# Side-chain replacements in an antibody Fv against a helix-turn-helix domain

The site on this target, a helix-turn-helix type 11 domain-containing protein from Gammaproteobacteria, poses a mixed chemical problem. Nonpolar side chains lie close to lysines, a glutamate and polar loops, so a binder must cover greasy surface without leaving charged or hydrogen-bonding groups stranded.

Target sequence: MGNHAWVERDDLMIFFLCKFGVENSPLSKQEIADKIGVSLGSVSYRIGNFNAINGVGSATNFAKLSLKVHEQYSNFSIQKLKAIAFT

Starting Fv: VH: EVQLVESGGGLVQPGGSLRLSCVASGFTISDYTMNWVRQAPGKGLEWLSYISGDGGSTYYADSVKGRFTISRDNAKNSMYLQMNSLRAEDTAVYYCVRSNFNPRVLPSPGRLDSWGQGTLVTVSS VL: DIVMTQSPLSLPVTPGEPASISCRSSQSVDINGISMLDWYLQKPGQSPQLLIYLDDYRASGVPDRFSGSGSGTDFTLKISRVEAEDVGVYYCMQRLEGATFGQGTRLEIK

Computed backbone of the complex, before any changes:
Amino acid sequence: MGNHAWVERDDLMIFFLCKFGVENSPLSKQEIADKIGVSLGSVSYRIGNFNAINGVGSATNFAKLSLKVHEQYSNFSIQKLKAIAFT
Amino acid sequence: EVQLVESGGGLVQPGGSLRLSCVASGFTISDYTMNWVRQAPGKGLEWLSYISGDGGSTYYADSVKGRFTISRDNAKNSMYLQMNSLRAEDTAVYYCVRSNFNPRVLPSPGRLDSWGQGTLVTVSS
Amino acid sequence: DIVMTQSPLSLPVTPGEPASISCRSSQSVDINGISMLDWYLQKPGQSPQLLIYLDDYRASGVPDRFSGSGSGTDFTLKISRVEAEDVGVYYCMQRLEGATFGQGTRLEIK
């Protein structure tokens, strides 16, 4: 966890993974972790924020920034979200 | 440009019914949660109801529950409010309001980011 | 039901001076440390508009002289330097369970 200060672009990449799957992502989980500057475990934990917002699985905690990203970008197409998250 | 245009307001007697319509332009209504908010003359705002983008989830304020029904027709980019058993206290300007996608775990509208101009409903003998 | 109470109800302000509006809820509007609390402005003769969402995020096009703060049951909207265009009625709104507006605060230029 460390002192990484998550920013909106970080959560956009995570949101993309959650919504569209790693198979549709231009970057692997590890590549996303490297780009953000966090561990792979932190990426997986951050995916849990979006699962909790969606009521999926057992996760119940989510960050404010993740809620903002979910609210704003849930209606974006895969093409639009890919473009803003990964360029 | 995002626009929301309400219609169907007018004068109705107590116990009567009225159907409000809202036509959206500049965005695809099915991508958003839609809401009704009213404002009695000289008074504050009162949120009434939301309906999710696919129409599968609705929620009502206690003041209108059982009397008002929110619905949408995504093919016409439109939303409606059927108001039955109207009372004098239902007299208000009724706003059509767009909100961003609400979280699934809360019975919550998203933030109310775009508002129509309102349509006046007067309930009077 | 969650009751939202604003103070003051009327707020005369000299242009260029700061303004502060308080909003209190009858119970916490927080989930996971996140305040489900928005602020709206209704200018004279206009429909309401979103100013602040989730306590402290500014809506698109809202100047940075507007800021929100608070948590739990106590929230504040601040305007660092009031301009003539800021006149209107300000509403807080909880959206943790349905939605509930405060009664409004009328900001006027004196």

Binder residues are labelled HC (heavy chain) or LC (light chain), and unlabelled residues belong to the target. Numbering is sequential along each chain rather than following an antibody scheme. All structures and binding outcomes are computed predictions, not measurements. Each round modifies the reference, the best design so far, which is initially the starting Fv.

## 1. LC positions 32 and 57

Tryptophan goes in place of LC Asn32, which hydrogen-bonds to the Thr60 backbone, and glutamate in place of LC Tyr57, which rests against Lys64 and Lys68. Predicted affinity is essentially unchanged, and the reference stands.

The tryptophan covers Ala52, Ile53, Phe62 and Leu67, while the glutamate forms a salt bridge with Lys68. HC Asp31 also reaches Phe76 and Lys80. Losses may offset these gains: the Thr60 bond disappears, as do the bond from HC Tyr32 to Asn75 and the packing of LC Ile31 and LC Met36.

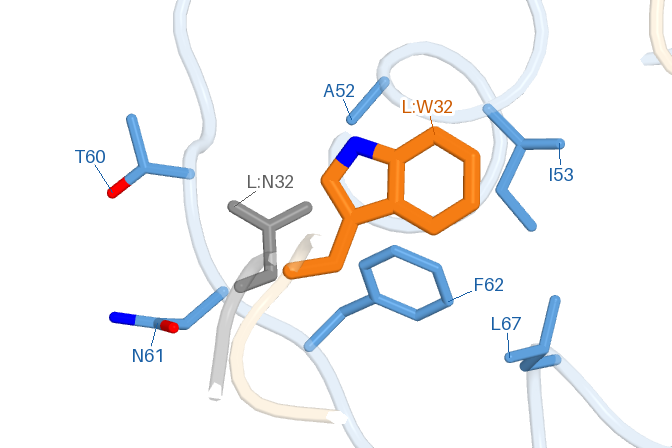
Tryptophan in place of LC Asn32 near Ile53, Thr60, Phe62 and Leu67, with the old binder overlaid on the new pose (old side chain gray, new one orange, target blue). Dashes in these pictures mark polar contacts in a single prediction; some don't hold up in repeat predictions, and the text doesn't count them.

## 2. LC positions 32, 53 and 54

This round puts isoleucine in place of LC Asn32, aspartate in place of LC Tyr53 and glutamate in place of LC Leu54. The asparagine bonds to Thr60, the framework tyrosine lies against Lys68, and the leucine contacts Leu67 while making a backbone hydrogen bond to Lys64.

The variant scores far below the reference, and no reliable complex is predicted. A carboxylate beside nonpolar Leu67 is a plausible liability, but the three replacements cannot be separated.

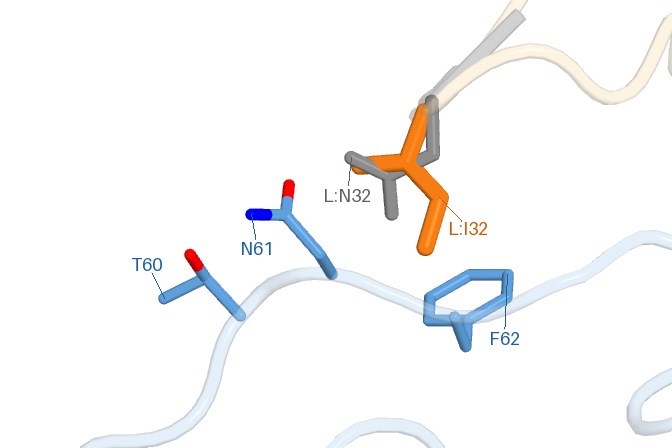
Isoleucine in place of LC Asn32, overlaid on the earlier pose near Thr60, Asn61 and Phe62.

## 3. HC position 101

Serine is tested in place of HC Phe101, whose CDR-H3 ring lies against His70 and Ser74. The predicted effect is neutral, so the reference stays.

The serine hydrogen-bonds to Asn75, HC Tyr32 loses its own bond to that residue, and HC Pro103 gains contact with Ile53. The aromatic ring appears dispensable at this largely polar spot.

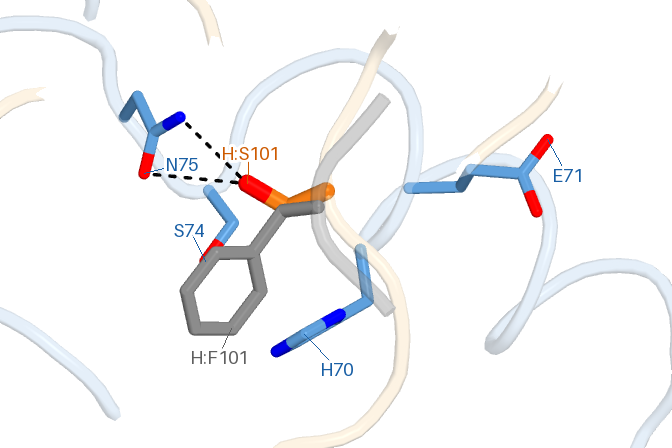
Serine in place of HC Phe101, with His70, Ser74 and Asn75.

## 4. LC position 31

The replacement is valine in place of LC Ile31, a CDR-L1 residue in contact with Phe62. It scores level with the reference and is not kept. The shorter side chain only grazes Phe62, suggesting that close packing from this position adds little.

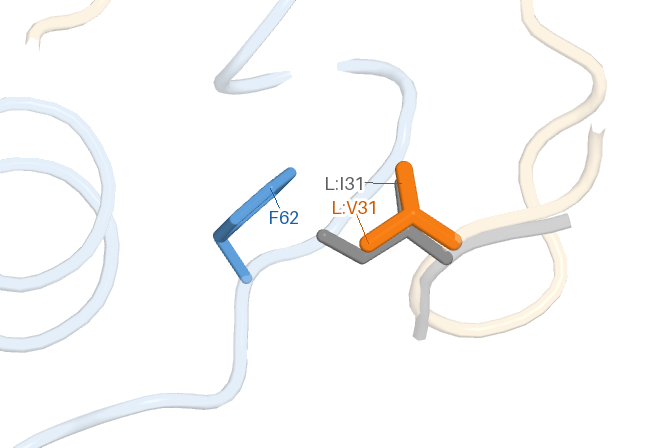
Valine in place of LC Ile31, beside Phe62.

## 5. LC positions 53 and 56

Phenylalanine in place of LC Tyr53, which touches Lys68, is combined with serine in place of LC Asp56, which forms a salt bridge with Lys64. Predicted affinity is lower, and both are discarded.

The phenylalanine retains the Lys68 contact, whereas the serine offers Lys64 only a neutral hydrogen bond. Lost charge pairing is the likelier cause, although the missing tyrosine hydroxyl may contribute.

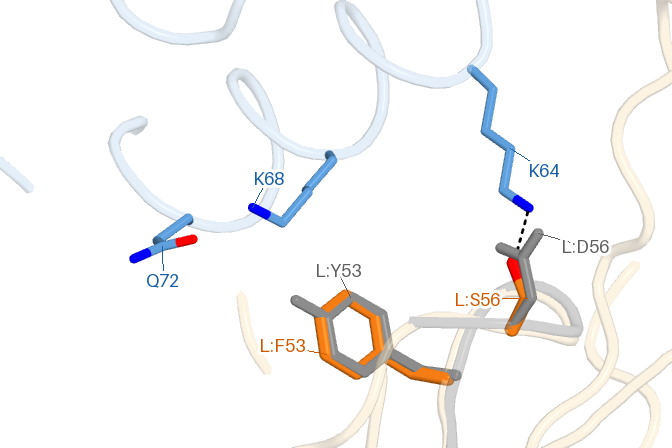
Phenylalanine in place of LC Tyr53 and serine in place of LC Asp56, with Lys64, Lys68 and Gln72.

## 6. HC position 32

Phenylalanine is introduced in place of HC Tyr32, which both touches and hydrogen-bonds to Asn75. Predicted affinity holds steady, and the reference is retained. The ring still meets Asn75 without the bond, so the hydroxyl seems to be worth little, perhaps because water can satisfy the asparagine equally well.

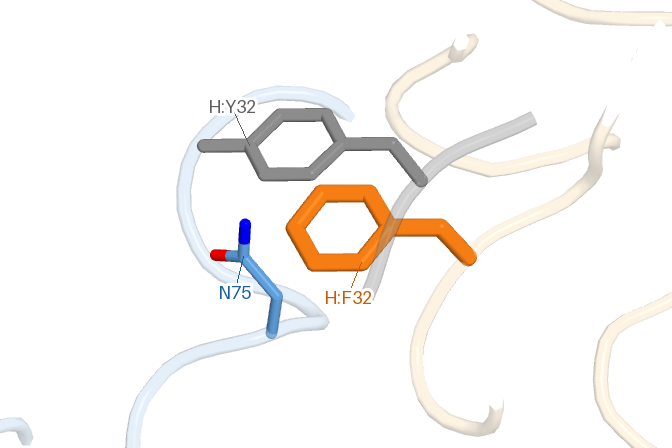
Phenylalanine in place of HC Tyr32, beside Asn75.

## 7. LC position 36

This variant has leucine in place of LC Met36, which lies against Leu67. The predicted effect is negligible, and methionine stays. The branched leucine hardly reaches Leu67, implying that this contact is a minor part of the nonpolar interface.

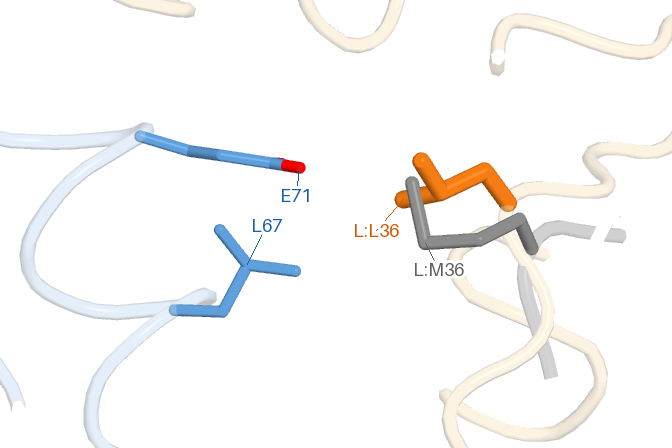
Leucine in place of LC Met36, with Leu67 and Glu71.

## 8. HC positions 31, 101 and 103

Serine goes in place of HC Asp31, serine in place of HC Phe101 and alanine in place of HC Pro103. The original residues contact Asn75, the His70 and Ser74 pair, and Leu67, respectively. The predicted effect is positive, and this design becomes the reference.

HC Ser31 keeps the Asn75 contact, HC Ser101 only brushes the target, and HC Ala103 meets Ile53. HC Asn102 gains a backbone hydrogen bond to His70. Smaller side chains and the removal of the proline ring may let CDR-H3 settle more favorably. Serine at HC 101 is neutral alone in round 3, so the gain probably needs at least one of its companions.

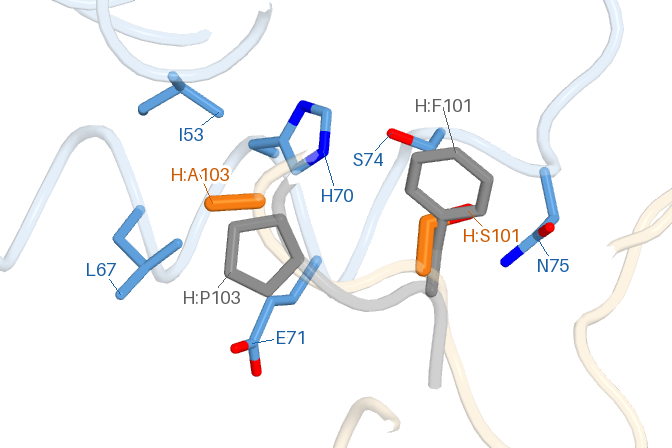
Serine in place of HC Phe101 and alanine in place of HC Pro103, with Ile53, Leu67, His70 and Ser74.

## 9. LC position 57

Glutamate in place of LC Tyr57, the CDR-L2 residue lying against Lys64 and Lys68, is now tested alone. The variant scores above the reference and succeeds it.

The glutamate keeps the packing and forms salt bridges with both lysines. LC Asn32 also gains contact with Asn61, and LC Leu54 with Lys64. Charge complementarity is the likely benefit. In round 1, where this glutamate pairs only with Lys68, the accompanying tryptophan or the different CDR-H3 may mask it.

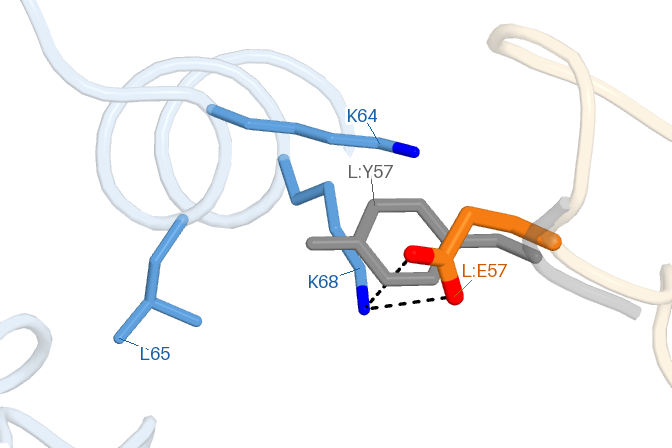
Glutamate in place of LC Tyr57, with Lys64 and Lys68.

## 10. HC position 103, proline

Proline returns in place of HC Ala103, which contacts Ile53. Predicted affinity is lower, so alanine remains.

The proline touches both Ile53 and Leu67, but HC Asn102 loses its backbone bond to His70 and HC Asn100 its packing against Glu71. In this version of the loop, the added nonpolar contact seems not to repay the disturbance to its neighbors.

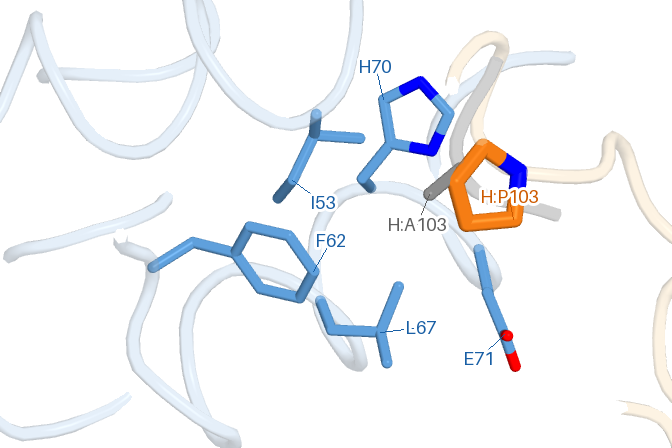
Proline in place of HC Ala103, with Ile53, Leu67, His70 and Glu71.

## 11. HC position 105 and LC positions 34 and 36

The replacements are phenylalanine in place of HC Val105, tyrosine in place of LC Ile34 and leucine in place of LC Met36. The valine pairs backbone to backbone with Ile53, the isoleucine contacts Phe62, Lys64 and Leu67, and the methionine touches Leu67.

The predicted effect is strongly negative, leaving no trustworthy binding pose. Since the leucine is tolerated in round 7, crowding by one or both aromatic rings is the more plausible explanation.

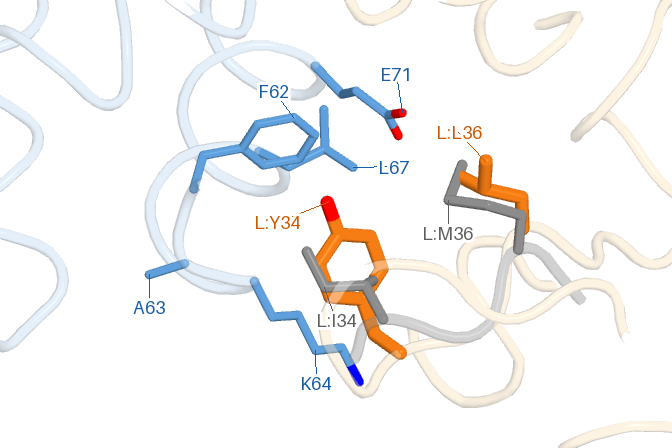
Tyrosine in place of LC Ile34 and leucine in place of LC Met36, with Phe62, Lys64 and Leu67.

## 12. HC position 103, methionine

Methionine is tried in place of HC Ala103, next to Ile53. This design scores below the reference and is dropped.

The longer chain reaches Ile53, Phe62 and Leu67, yet the backbone bond from HC Asn102 to His70 is again lost. Methionine is flexible, so proline's rigidity cannot be the whole explanation for round 10. Either larger residue may displace the adjacent backbone.

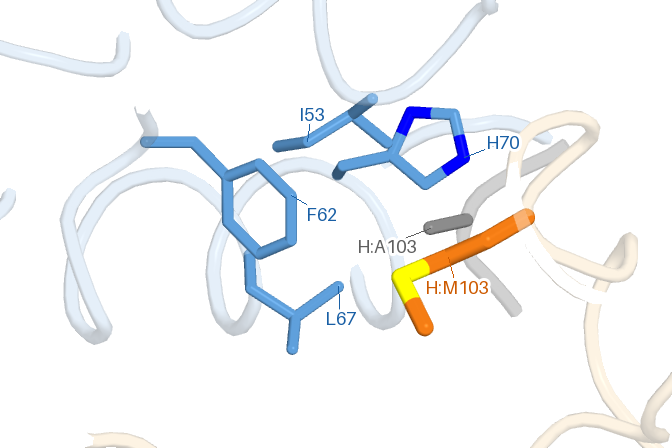
Methionine in place of HC Ala103, with Ile53, Phe62, Leu67 and His70.

## 13. HC position 32 and LC position 95

Arginine in place of HC Tyr32, a hydrogen-bond partner of Asn75, accompanies methionine in place of LC Arg95, which forms a salt bridge with Glu71. Predicted affinity is far lower, and the placement of the binder becomes uncertain.

Methionine cannot balance the charge of Glu71, and arginine substitutes a cation for the ring beside Asn75. Either could be responsible.

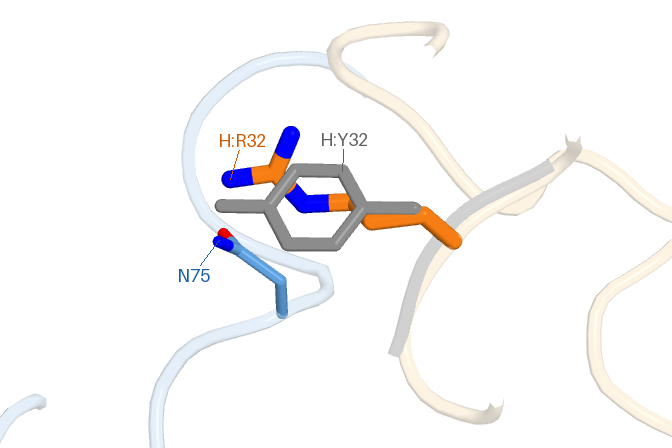
Arginine in place of HC Tyr32, overlaid on the earlier pose beside Asn75.

## 14. LC position 34

Aspartate goes in place of LC Ile34, which sits against Phe62, Lys64 and Leu67. The predicted effect is sharply negative, with no dependable model of the complex.

This single replacement shows how sensitive the position is. Despite the nearby lysine, the surface here appears to need hydrocarbon, and a carboxylate would shed water with little compensation.

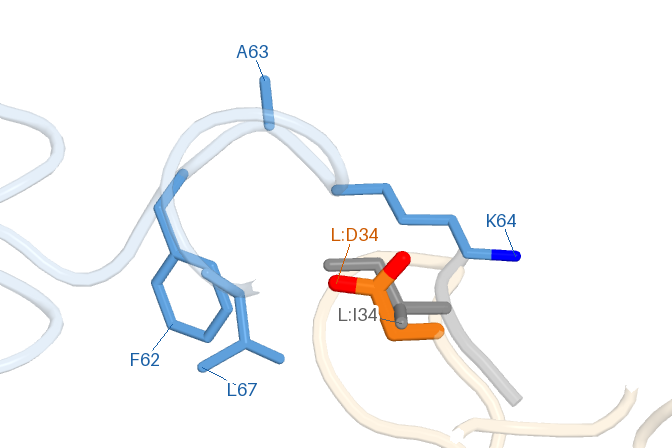
Aspartate in place of LC Ile34, with Phe62, Lys64 and Leu67.

## 15. LC positions 32 and 53

This round pairs tryptophan in place of LC Asn32, which bonds to Thr60 and touches Asn61, with arginine in place of LC Tyr53, now only marginally in contact with Lys68 and Glu71. The pair scores far below the reference and yields no credible pose.

The tryptophan is accommodated in round 1, albeit in a different background. Suspicion therefore leans toward the arginine, which could repel Lys68.

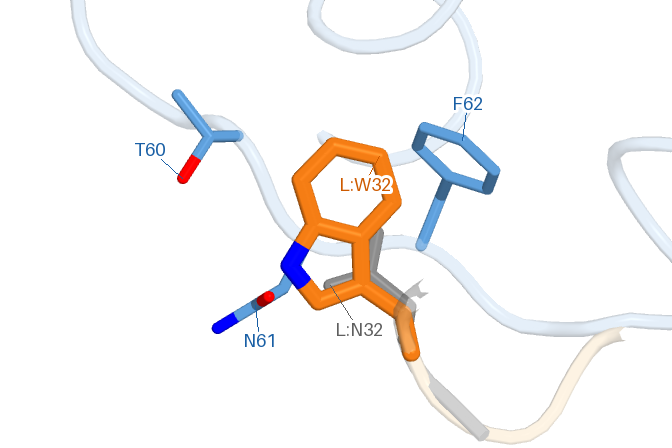
Tryptophan in place of LC Asn32, with Thr60, Asn61 and Phe62.

## 16. HC positions 32 and 102

Phenylalanine goes in place of HC Tyr32, which bonds to Asn75, and glycine in place of HC Asn102, which makes a backbone bond to His70. Predicted affinity is higher, and both replacements enter the reference.

The phenylalanine stays against Asn75 without the hydrogen bond, glycine preserves the His70 bond, and HC Ala103 eases away from Ile53. The contacts do not explain the gain. Glycine may relieve backbone strain, an idea consistent with the neutral phenylalanine of round 6, but it is not tested alone.

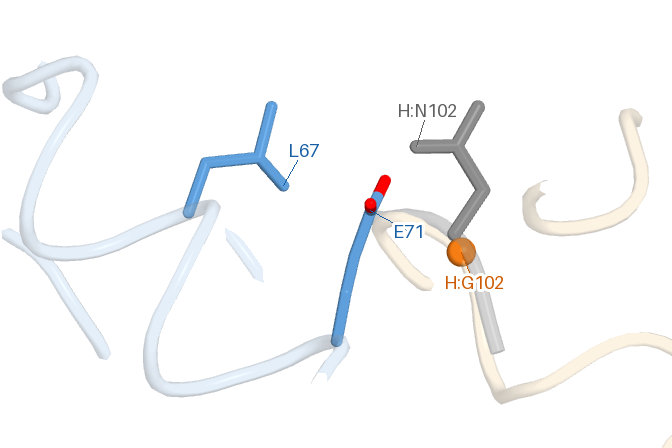
Glycine in place of HC Asn102, with Leu67 and Glu71.

## 17. HC positions 101 and 103

Two starting residues return: phenylalanine in place of HC Ser101 and proline in place of HC Ala103. The serine lightly touches His70, Glu71 and Ser74, and the alanine skims Ile53, Leu67 and His70. The variant scores on a par with the reference, which is retained.

The phenylalanine meets Ser74 and the proline meets Leu67. Unlike in round 10, the His70 bond survives, possibly because HC Gly102 lets the loop accommodate proline.

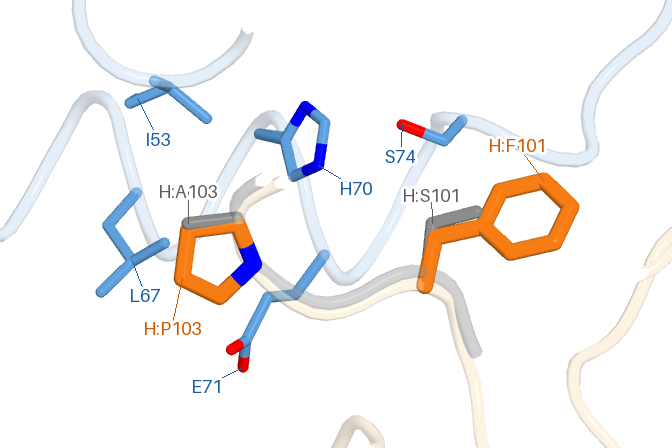
Phenylalanine in place of HC Ser101 and proline in place of HC Ala103, with Leu67, His70 and Ser74.

## 18. HC positions 101, 103 and 105

Proline goes in place of both HC Ser101 and HC Ala103, each only lightly engaged with the target. Isoleucine goes in place of HC Val105, which pairs with the Ile53 backbone and contacts Ile53 and Gly55. Predicted affinity is about the same, and the reference stands.

The prolines meet Ser74 and Leu67, respectively. The isoleucine keeps its interactions with Ile53 but trades Gly55 for Phe62, while HC Asn100 switches its hydrogen bond from the Glu71 backbone to Asn75. These exchanges appear to balance.

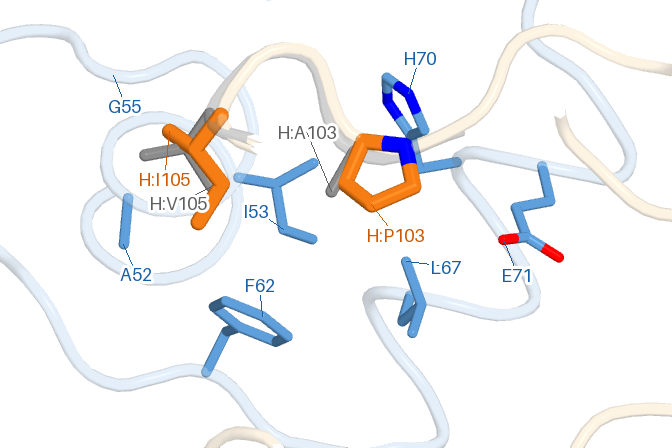
Isoleucine in place of HC Val105 and proline in place of HC Ala103, with Ile53, Gly55, Phe62 and Leu67.

## The resulting design and what the target favors

The best design is that of round 16, carrying HC Ser31, HC Phe32, HC Ser101, HC Gly102, HC Ala103 and LC Glu57. Its predicted affinity is far higher than that of the starting Fv, and its interface is modelled with confidence.

Final Fv: VH: EVQLVESGGGLVQPGGSLRLSCVASGFTISSFTMNWVRQAPGKGLEWLSYISGDGGSTYYADSVKGRFTISRDNAKNSMYLQMNSLRAEDTAVYYCVRSNSGARVLPSPGRLDSWGQGTLVTVSS VL: DIVMTQSPLSLPVTPGEPASISCRSSQSVDINGISMLDWYLQKPGQSPQLLIYLDDERASGVPDRFSGSGSGTDFTLKISRVEAEDVGVYYCMQRLEGATFGQGTRLEIK

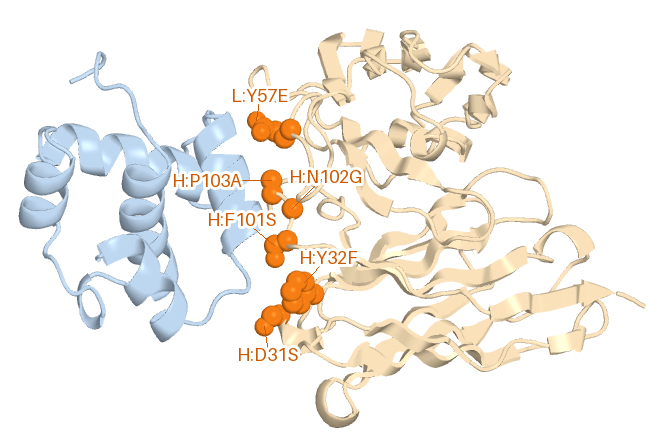
The final complex, with the target pale blue, the binder pale orange and the side chains that differ from the start as orange spheres.

The predictions favor aliphatic cover for Phe62 and Leu67, most clearly from LC Ile34, with LC Leu54 alongside. LC 31 and LC 36 tolerate conservative changes. Lys64 and Lys68 are best served by acidic residues at LC 56 and LC 57, with direct evidence for the latter. Glu71 pairs with LC Arg95 and HC Arg111, although neither is tested alone. Beside Asn75, a ring at HC 32 suffices without a hydroxyl.

In CDR-H3, the predictions favor preserving backbone hydrogen bonds, from HC Arg104 and HC Val105 to Ile53 and from HC 102 to His70. Glycine at HC 102 and alanine at HC 103 suit this arrangement, while HC 101 is permissive.

The clearest things to avoid are an acid at LC 34 and added bulk at HC 103 that costs the His70 bond. On the weaker evidence of combined replacements, the predictions also discourage aromatic rings at LC 34 or HC 105, charges at LC 53, LC 54 or HC 32, and removal of the charge at LC 56 or LC 95.